# Antibody side chains at the surface of a BAH domain-containing protein

A helix-borne phenylalanine, with two tyrosines for company, marked out the site studied here on a BAH domain-containing protein from flowering plants (Mesangiospermae). Around it lay helices and loops bearing a mixture of charged, polar and hydrophobic side chains. Nothing was measured at the bench: every structure and outcome described here was a computational prediction.

Target sequence: MAKTRPGIPTKTKTGKRDLESYTIRGTNKIVRVGDCVLMRPSDTGKPPYVARIEKIESDARNNVKVRVRWYYRPEESLGGRRQFHGAKELFLSDHYDVQSAHTIEGKCIVHSFKNYTKLENVGAEDYYCRFEYKAASGGFTQTELLCTANVRCLITRMISWYNVRGARTGIILLVWA

Starting antibody Fv: VH: QVQLQESGPGLVKPSETLSLTCTVSGFSVSPDDGHWVRQAPGKGLEWLGVIIMAGLTNYNTPFTSRLTISVDTSKNQFSLKLSSVTAADTAVYYCAREHIFALRHWGQGTLVTVSS VL: EIVLTQSPDFQSVTPKEKVTITCRASQSEDFMLHWYQQKPDQSPKLLIKHADTLLSGIPSRFSGSGSGTDFTLTINSLEAEDAATYYCQQNDEGLWTFGQGTKLEIK

In silico complex, binder last:
């Protein structure tokens, strides 16, 4: 049985609704929950911020918002970039946020470390992650997905090293709308 | 294609400073790190150090007091200075660019002789 | 510091035969080991990254294997052009080390 969409006067101003997807403004690229995205920083001298889409919703005024979980670049963390951090390395943070979908510049891929090392070439949209970062304390934990025998020794040394340096409130990521 | 070319004096006197520049050219826009590696005549490869995108350096332990690596991003160049050289520093010097944790791109090398 | 010890230092080999070169690390660094080929008067050339991943354009007769402290480069049917010195190399916390090299010559 096919149902026509009712002509019910749904007040566009009266409620939020969840969206399955969003088309990046000025492109034909579609992002969905679980995708990783590049987001425009307020400082034009900085590289784009990286986030995972946790939820997409429109508000009562039909503005599209995204709930995101931030990835941190090593230089954005309290400990800063160290010699053992790769150029495309990201930390998955416990810092969640809500941003306008208009700040999304593009789509990216955050690979596991194992999959990243098997790439033939690294494109502008390729990143990798092997640590979770606690923005309030500046501490790190291993992710379950990154705990393999091949990675365990390096990760354990890095996590222990960071935890000794103490805790600080993390960097606030500012996005340009 | 990414290309690297070492340049600098081929002869340096003992106790002076060896100075080399690596010029990077090609289509690559990768933010790969810059490395220096040397090879004494008839010997193996010896890693000297690296400079990463943020200007952070890391040097092989025997060279920490004598080695300086720097970058000039406006010129697509990174440079090596090794102070207080001796005959033991005579070698072919290579610059290399890291790609996915391996030294993918190498210069052709330049021989530097330390002699009176 | 990680020390990489290659074996053998030198090998004279007959064309078409299988060649095996080993690299032993003083500590376990499973995924950061790479293999390079250096022909006389040439720059080193990356053959294999991350123990077993063959670079594009490298002949399929080359392969790599190993984990932990023991790694192997294999040439399954040696060609005359494979006469070179071979180096393993690894990265540990931003410090890079090379093995001492293995020289292959053709009989």
């Amino acid at each position: 049985m096919a149902k026509t969409r009712p002509g019910i006067p749904t007040k566009t101003k009266t409620g939020k609704r969840d969206l399955e997807s969003y088309t990046i403004r000025g492109t034909n690229k579609i992002v969905r929950v679980g995708d990783c995205v590049l987001m425009r920083p307020s400082d034009t001298g900085k590289p784009p911020y990286v986030a995972r889409i946790e939820k997409i919703e429109s508000d009562a005024r039909n503005n599209v918002k995204v709930r995101v979980r931030w990835y941190y670049r090593p230089e954005e963390s309290l400990g800063g970039r160290r010699q053992f951090h790769g150029a495309k390395e990201l930390f998955l943070s416990d810092h969640y946020d809500v941003q306008s979908a208009h700040t999304i510049e593009g789509k990216c891929i955050v690979h596991s470390f194992k999959n990243y090392t098997k790439l033939e070439n690294v494109g502008a949209e390729d990143y990798y992650c092997r640590f979770e970062y606690k923005a309030a304390s500046g501490g790190f934990t291993q992710t379950e997905l990154l705990c393999t025998a091949n990675v365990r020794c390096l990760i354990t040394r890095m996590i222990s090293w960071y935890n000794v340096r103490g805790a600080r409130t993390g960097i606030i990521l500012l996005v340009w709308a | 294609q990414v290309q690297l070319q070492e340049s600098g004096p081929g002869l340096v006197k003992p106790s002076e400073t060896l100075s080399l520049t690596c010029t990077v050219s090609g289509f690559s826009v990768s933010p790969d790190d810059g490395h220096w590696v040397r090879q004494a005549p008839g010997k193996g490869l010896e890693w000297l150090g690296v400079i990463i995108m943020a200007g952070l350096t890391n040097y092989n332990t025997p060279f920490t007091s004598r080695l300086t690596i720097s970058v000039d991003t406006s010129k697509n160049q990174f440079s090596l200075k090794l102070s207080s050289v001796t005959a033991a520093d005579t070698a072919v010097y290579y610059c290399a660019r890291e790609h996915i944790f391996a030294l993918r791109h190498w210069g052709q090398g330049t021989l530097v002789t330390v002699s009176s | 510091e990680i020390v990489l010890t290659q074996s053998p230092d030198f090998q004279s080999v007959t064309p078409k035969e299988k060649v095996t070169i080993t690299c032993r690390a003083s500590q376990s660094e499973d995924f950061m080991l790479h293999w390079y080929q250096q022909k006389p008067d040439q720059s080193p050339k990356l053959l294999i990254k991350h123990a077993d991943t063959l670079l594009s354009g490298i002949p399929s007769r080359f392969s790599g294997s190993g984990s932990g402290t023991d790694f192997t480069l294999t040439i399954n049917s040696l060609e005359a052009e494979d006469a070179a010195t071979y180096y393993c190399q690894q990265n540990d916390e931003g410090l890079w080390t090379f093995g001492q090299g293995t020289k292959l010559e053709i009989k």

Antibody residues carry the prefix H: for the heavy chain or L: for the light chain, and residues without a prefix belong to the target. Numbering runs sequentially along each chain and follows no antibody scheme. Each design was compared with the parent sequence, meaning the best one up to that point.

## 1. H:P31G/H:I100V

The double mutation H:P31G/H:I100V was predicted to be damaging. In the parent sequence, H:Ile100 of CDR-H3 nestled among Tyr116, Thr117, Leu119 and Val122, whereas H:Pro31 of CDR-H1 had no consistent partner. The variant could not be placed reliably on the target. Valine offers one carbon less for packing and glycine loosens a backbone that proline restrains, so either mutation could have been responsible.

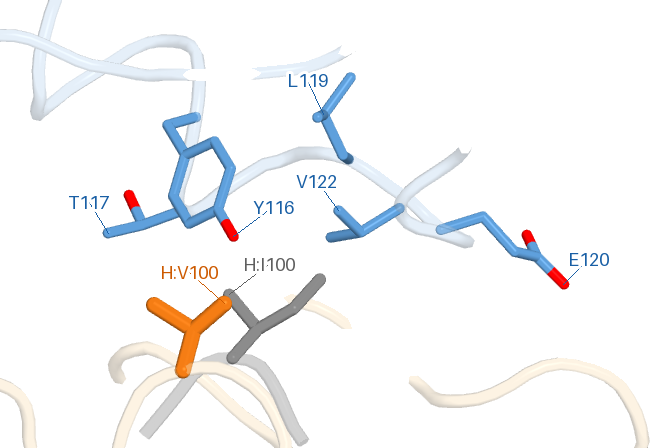
H:I100V is overlaid on the parent pose near Tyr116, Thr117, Leu119 and Val122, with the old side chain gray, the new one orange and target residues blue. The close-ups each come from a single predicted structure, whose polar contacts are dashed; some don't hold up in repeat predictions, and the text doesn't count them.

## 2. L:S56K

L:S56K came out as damaging in the prediction. L:Ser56 in CDR-L2 had formed a hydrogen bond with Glu120. Lysine might have been expected to pair with that carboxylate, but no dependable binding mode emerged. Its long side chain may have been a poor fit for a gap that a short hydroxyl could bridge.

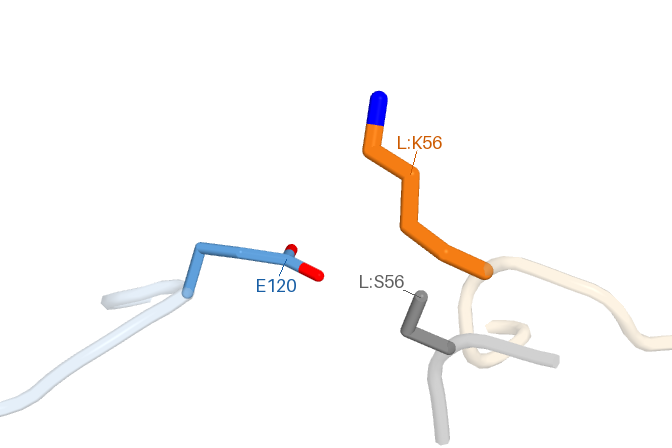
L:S56K is shown beside Glu120.

## 3. L:M32T

The prediction for L:M32T was that it would be damaging. L:Met32 in CDR-L1 had only grazed Phe113, yet with threonine the arrangement of the complex became uncertain. So light a contact did not readily explain the result.

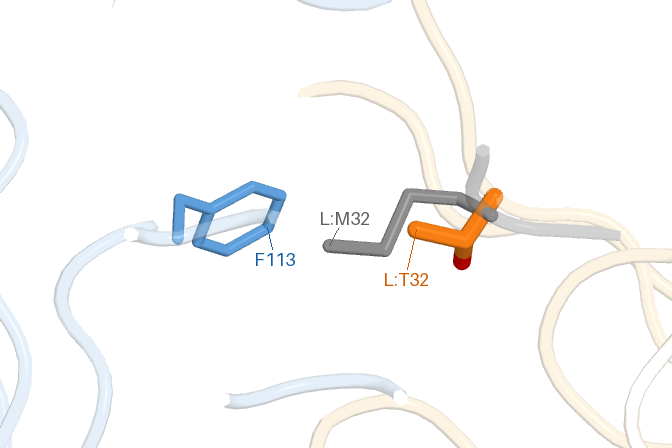
L:M32T is superimposed on the parent pose next to Phe113.

## 4. H:I100N

H:I100N was predicted to damage binding. The isoleucine had rested against Tyr116, Thr117, Leu119 and Val122, and the asparagine variant found no convincing position. The two residues are similar in size, which pointed to polarity as the likely cause: an amide is costly to bury in a largely hydrophobic patch unless it finds hydrogen-bond partners.

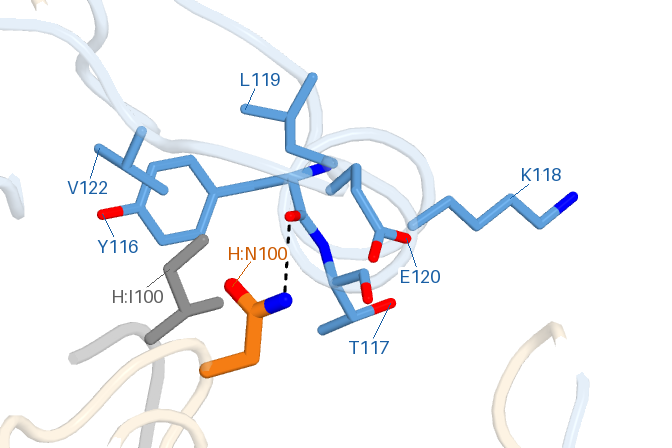
H:I100N appears among Tyr116, Thr117, Leu119 and Val122.

## 5. H:I52W

Enlarging a CDR-H2 side chain through H:I52W had a damaging predicted effect. H:Ile52 had leaned on Arg81, in a target loop. Tryptophan can stack against arginine, but this variant gave no trustworthy complex, perhaps because the indole needed more room than the loop allowed.

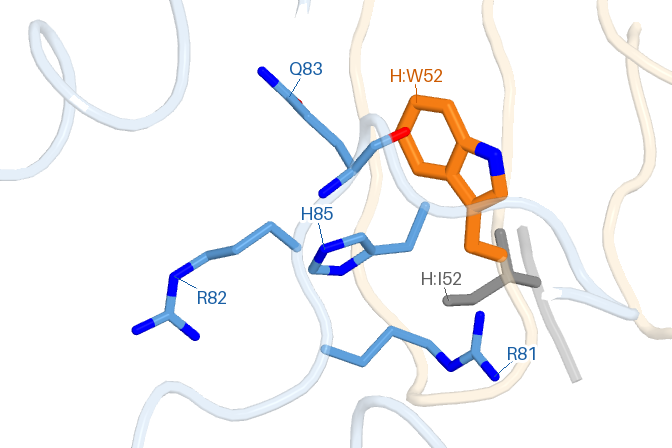
H:I52W is drawn with Arg81, Arg82, Gln83 and His85.

## 6. L:E93G

L:E93G, in CDR-L3, was predicted to be damaging. L:Glu93 had lain against Arg157 and formed a salt bridge with it, while the glycine variant had no well-defined placement. Glycine supplies neither charge nor side-chain surface, and it may also have made the loop more mobile.

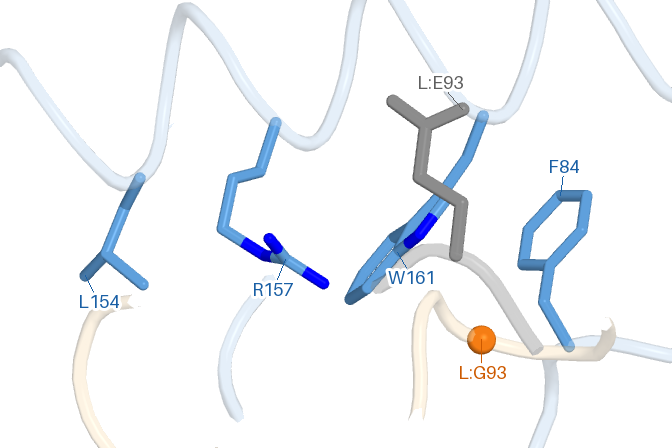
L:E93G is shown with Phe84, Leu154, Arg157 and Trp161.

## 7. H:F101W

The aromatic exchange H:F101W was computed to be damaging. H:Phe101 of CDR-H3 had fitted against Gly86 and the aromatic group of Phe113, Tyr116 and Tyr128. With tryptophan, the antibody no longer settled reliably on the site. The space plausibly suited a single ring better than a larger fused system.

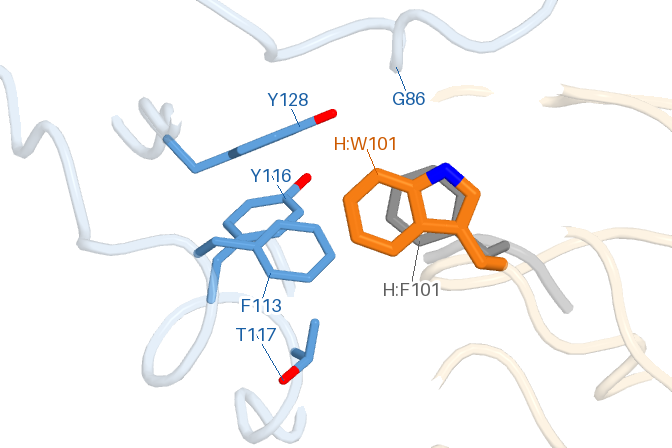
H:F101W is seen amid Gly86, Phe113, Tyr116 and Tyr128.

## 8. L:F31E

A damaging outcome was predicted for L:F31E. The ring of L:Phe31 in CDR-L1 had contacted Phe113, Asn150 and Val151, but the position of the glutamate variant remained unresolved. Trading an aromatic face for a carboxylate probably sacrificed packing and brought a charge up against nonpolar surface.

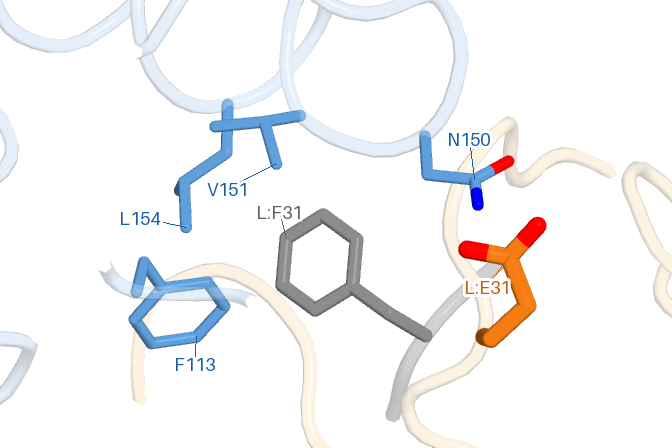
L:F31E is laid over the parent pose near Phe113, Asn150, Val151 and Leu154.

## 9. L:M32V/L:T53D

Together, L:M32V/L:T53D were predicted to be damaging, and the starting antibody remained the parent sequence. L:Met32 had brushed Phe113, and L:Thr53 in CDR-L2 had just reached Lys118. Although aspartate could in principle pair with that lysine, no credible complex resulted. Valine, like the threonine of design 3, branches close to the backbone and may have fitted poorly at L:32, but the effects of the two mutations could not be separated.

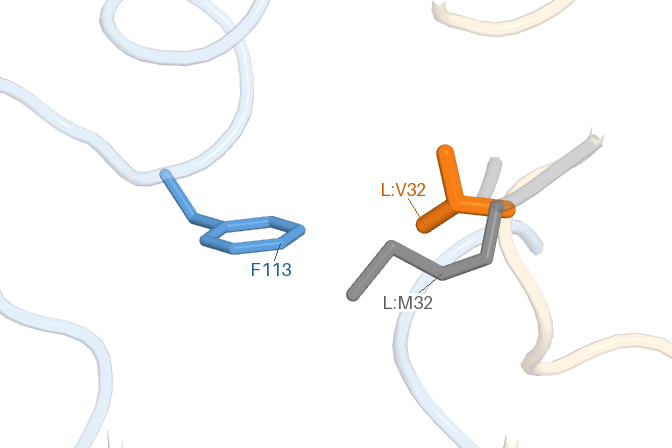
L:M32V is overlaid on the parent pose beside Phe113.

## 10. L:E93W

L:E93W was predicted to be advantageous and entered the parent sequence. Where glutamate had engaged only Arg157, tryptophan spread across Phe84, Leu154 and Met158 while still touching the arginine. Covering this hydrophobic surface apparently outweighed the lost salt bridge. Glycine had removed the same charge in design 6 but offered nothing in return.

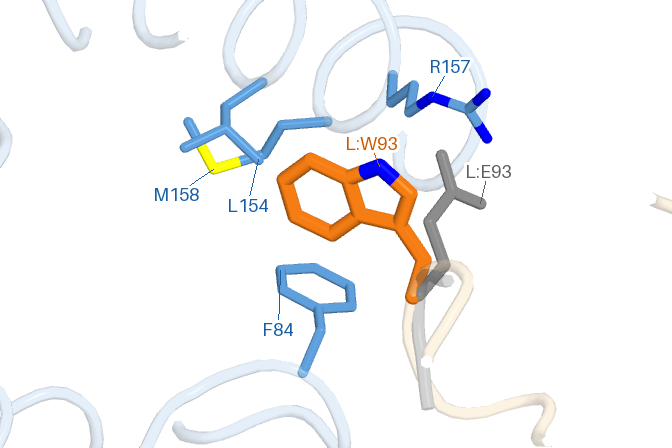
L:E93W is drawn with Phe84, Leu154, Arg157 and Met158.

## 11. H:M53F/L:D92F

The pair H:M53F/L:D92F was advantageous in the prediction, and both mutations were carried forward. In CDR-H2, H:Met53 had lacked a regular partner, whereas H:Phe53 reached Ala87. In CDR-L3, L:Asp92 gave up its salt bridge to Arg157, and L:Phe92 made no persistent contact in this design. The new packing on Ala87 may have helped, but neither mutation was tested alone, so neither could take the credit.

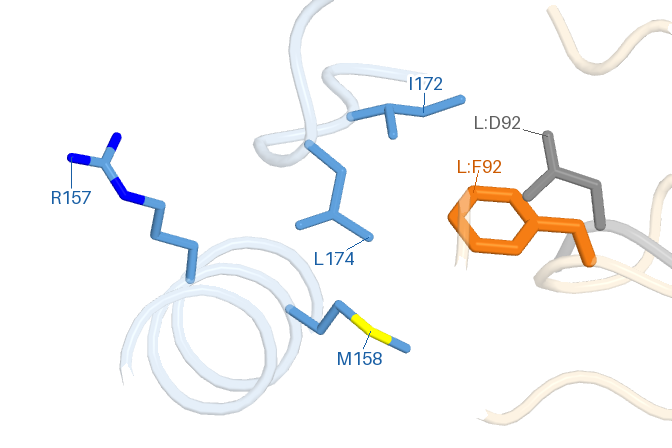
L:D92F is shown with Arg157, Met158, Ile172 and Leu174.

## 12. L:W93K

Introducing a positive charge with L:W93K was predicted to be damaging. In the updated parent sequence, L:Trp93 lay against Phe84, Phe131, Met158 and Trp161, and lysine kept no lasting contact with the target. A flexible, charged chain was presumably a poor substitute for a broad ring, and Arg157 may also have repelled it.

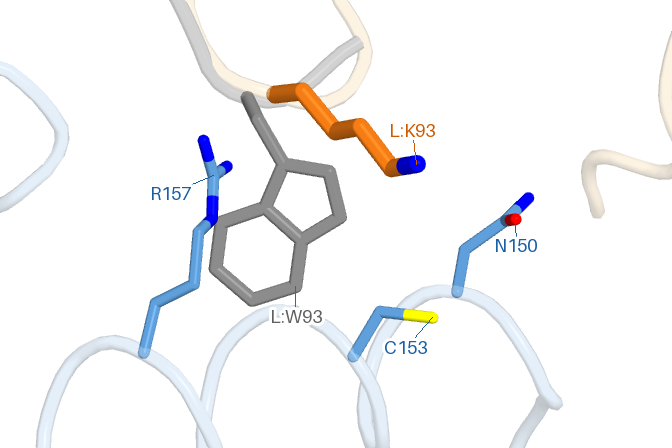
L:W93K appears near Asn150, Cys153 and Arg157, with the parent antibody superimposed on the new pose.

## 13. L:W93Y

The more conservative L:W93Y had a damaging predicted effect, so tryptophan stayed. Tyrosine touched Leu154 and Met158 but lost the aromatic partners Phe84, Phe131 and Trp161. Aromatic character alone seemed insufficient here, and the wider indole probably spanned the patch better.

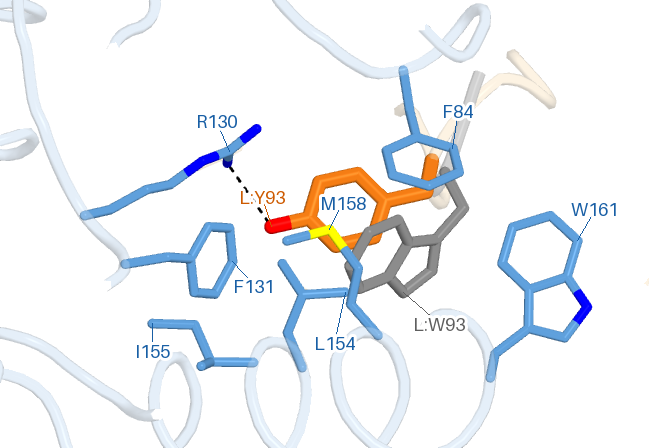
L:W93Y is pictured with Phe84, Phe131, Leu154, Met158 and Trp161.

## 14. H:I52S

H:I52S was predicted to be advantageous and was retained. By this stage H:Ile52 rested on Gln83, which serine only skimmed. The antibody shifted, however, and new contacts appeared elsewhere: H:Val29 with Gly123, H:Val50 with Gln83, and L:Trp93 with Arg130. A smaller side chain may have let the surfaces settle together, a reading consistent with the predicted cost of tryptophan at this position in design 5.

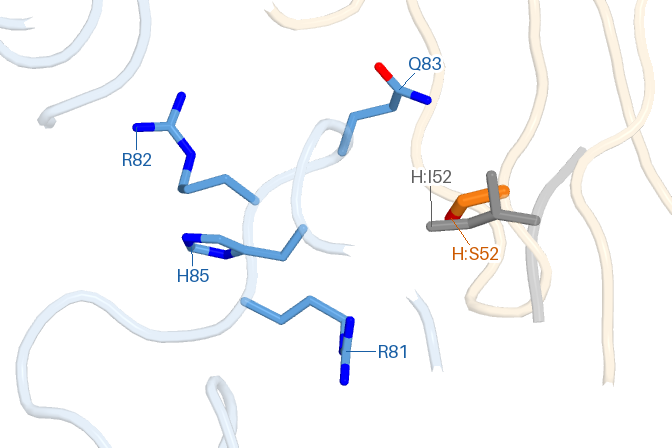
H:I52S is shown alongside Arg81, Arg82, Gln83 and His85.

## The best design and what the target favored

Design 14 was the best overall, ranking far above the start in the predictions. It carried H:I52S/H:M53F/L:D92F/L:E93W, and its interface was modelled with confidence.

Final sequence: VH: QVQLQESGPGLVKPSETLSLTCTVSGFSVSPDDGHWVRQAPGKGLEWLGVISFAGLTNYNTPFTSRLTISVDTSKNQFSLKLSSVTAADTAVYYCAREHIFALRHWGQGTLVTVSS VL: EIVLTQSPDFQSVTPKEKVTITCRASQSEDFMLHWYQQKPDQSPKLLIKHADTLLSGIPSRFSGSGSGTDFTLTINSLEAEDAATYYCQQNFWGLWTFGQGTKLEIK

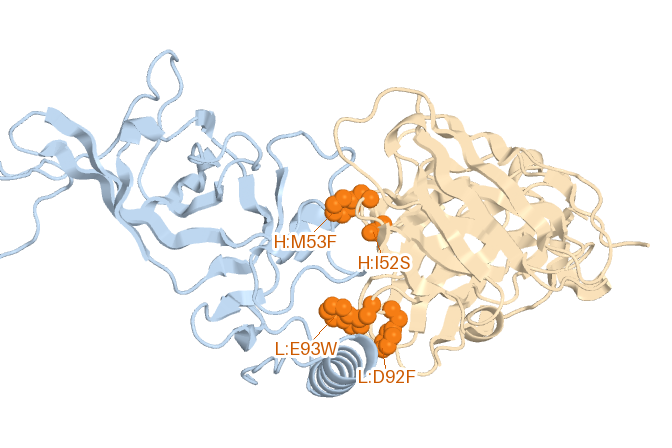
The whole final complex is shown with the target pale blue, the antibody pale orange and the side chains that differ from the start as orange spheres.

Around Phe113, the predictions favored hydrophobic side chains of well-matched size: isoleucine at H:100 against Tyr116, Thr117, Leu119 and Val122, phenylalanine at H:101 among the target's aromatic rings, and phenylalanine at L:31 with methionine at L:32 against Phe113 itself. At the patch formed by Phe84, Arg130, Phe131 and Met158, they preferred tryptophan at L:93 to every alternative tried. Its neighbor L:Phe92 ended up against Leu154 and Met158, although its own contribution was never isolated.

Along the loop from Arg81 to Ala87, the favored arrangement had a small residue at H:52, with H:Val50, H:Phe53 and H:Leu56 providing packing and H:Asp33 and H:Asn58 hydrogen bonding to Gln83. Elsewhere, the framework residue L:Lys49 formed hydrogen bonds to the backbone of Thr117 and Leu119.

The predictions argued against polar or charged replacements at H:100 and L:31, tryptophan at H:52 or H:101, threonine at L:32 and anything smaller than tryptophan at L:93. Charge pairing alone was a poor guide: lysine at L:56 was disfavored despite the nearby Glu120, and the best design did without both original salt bridges to Arg157.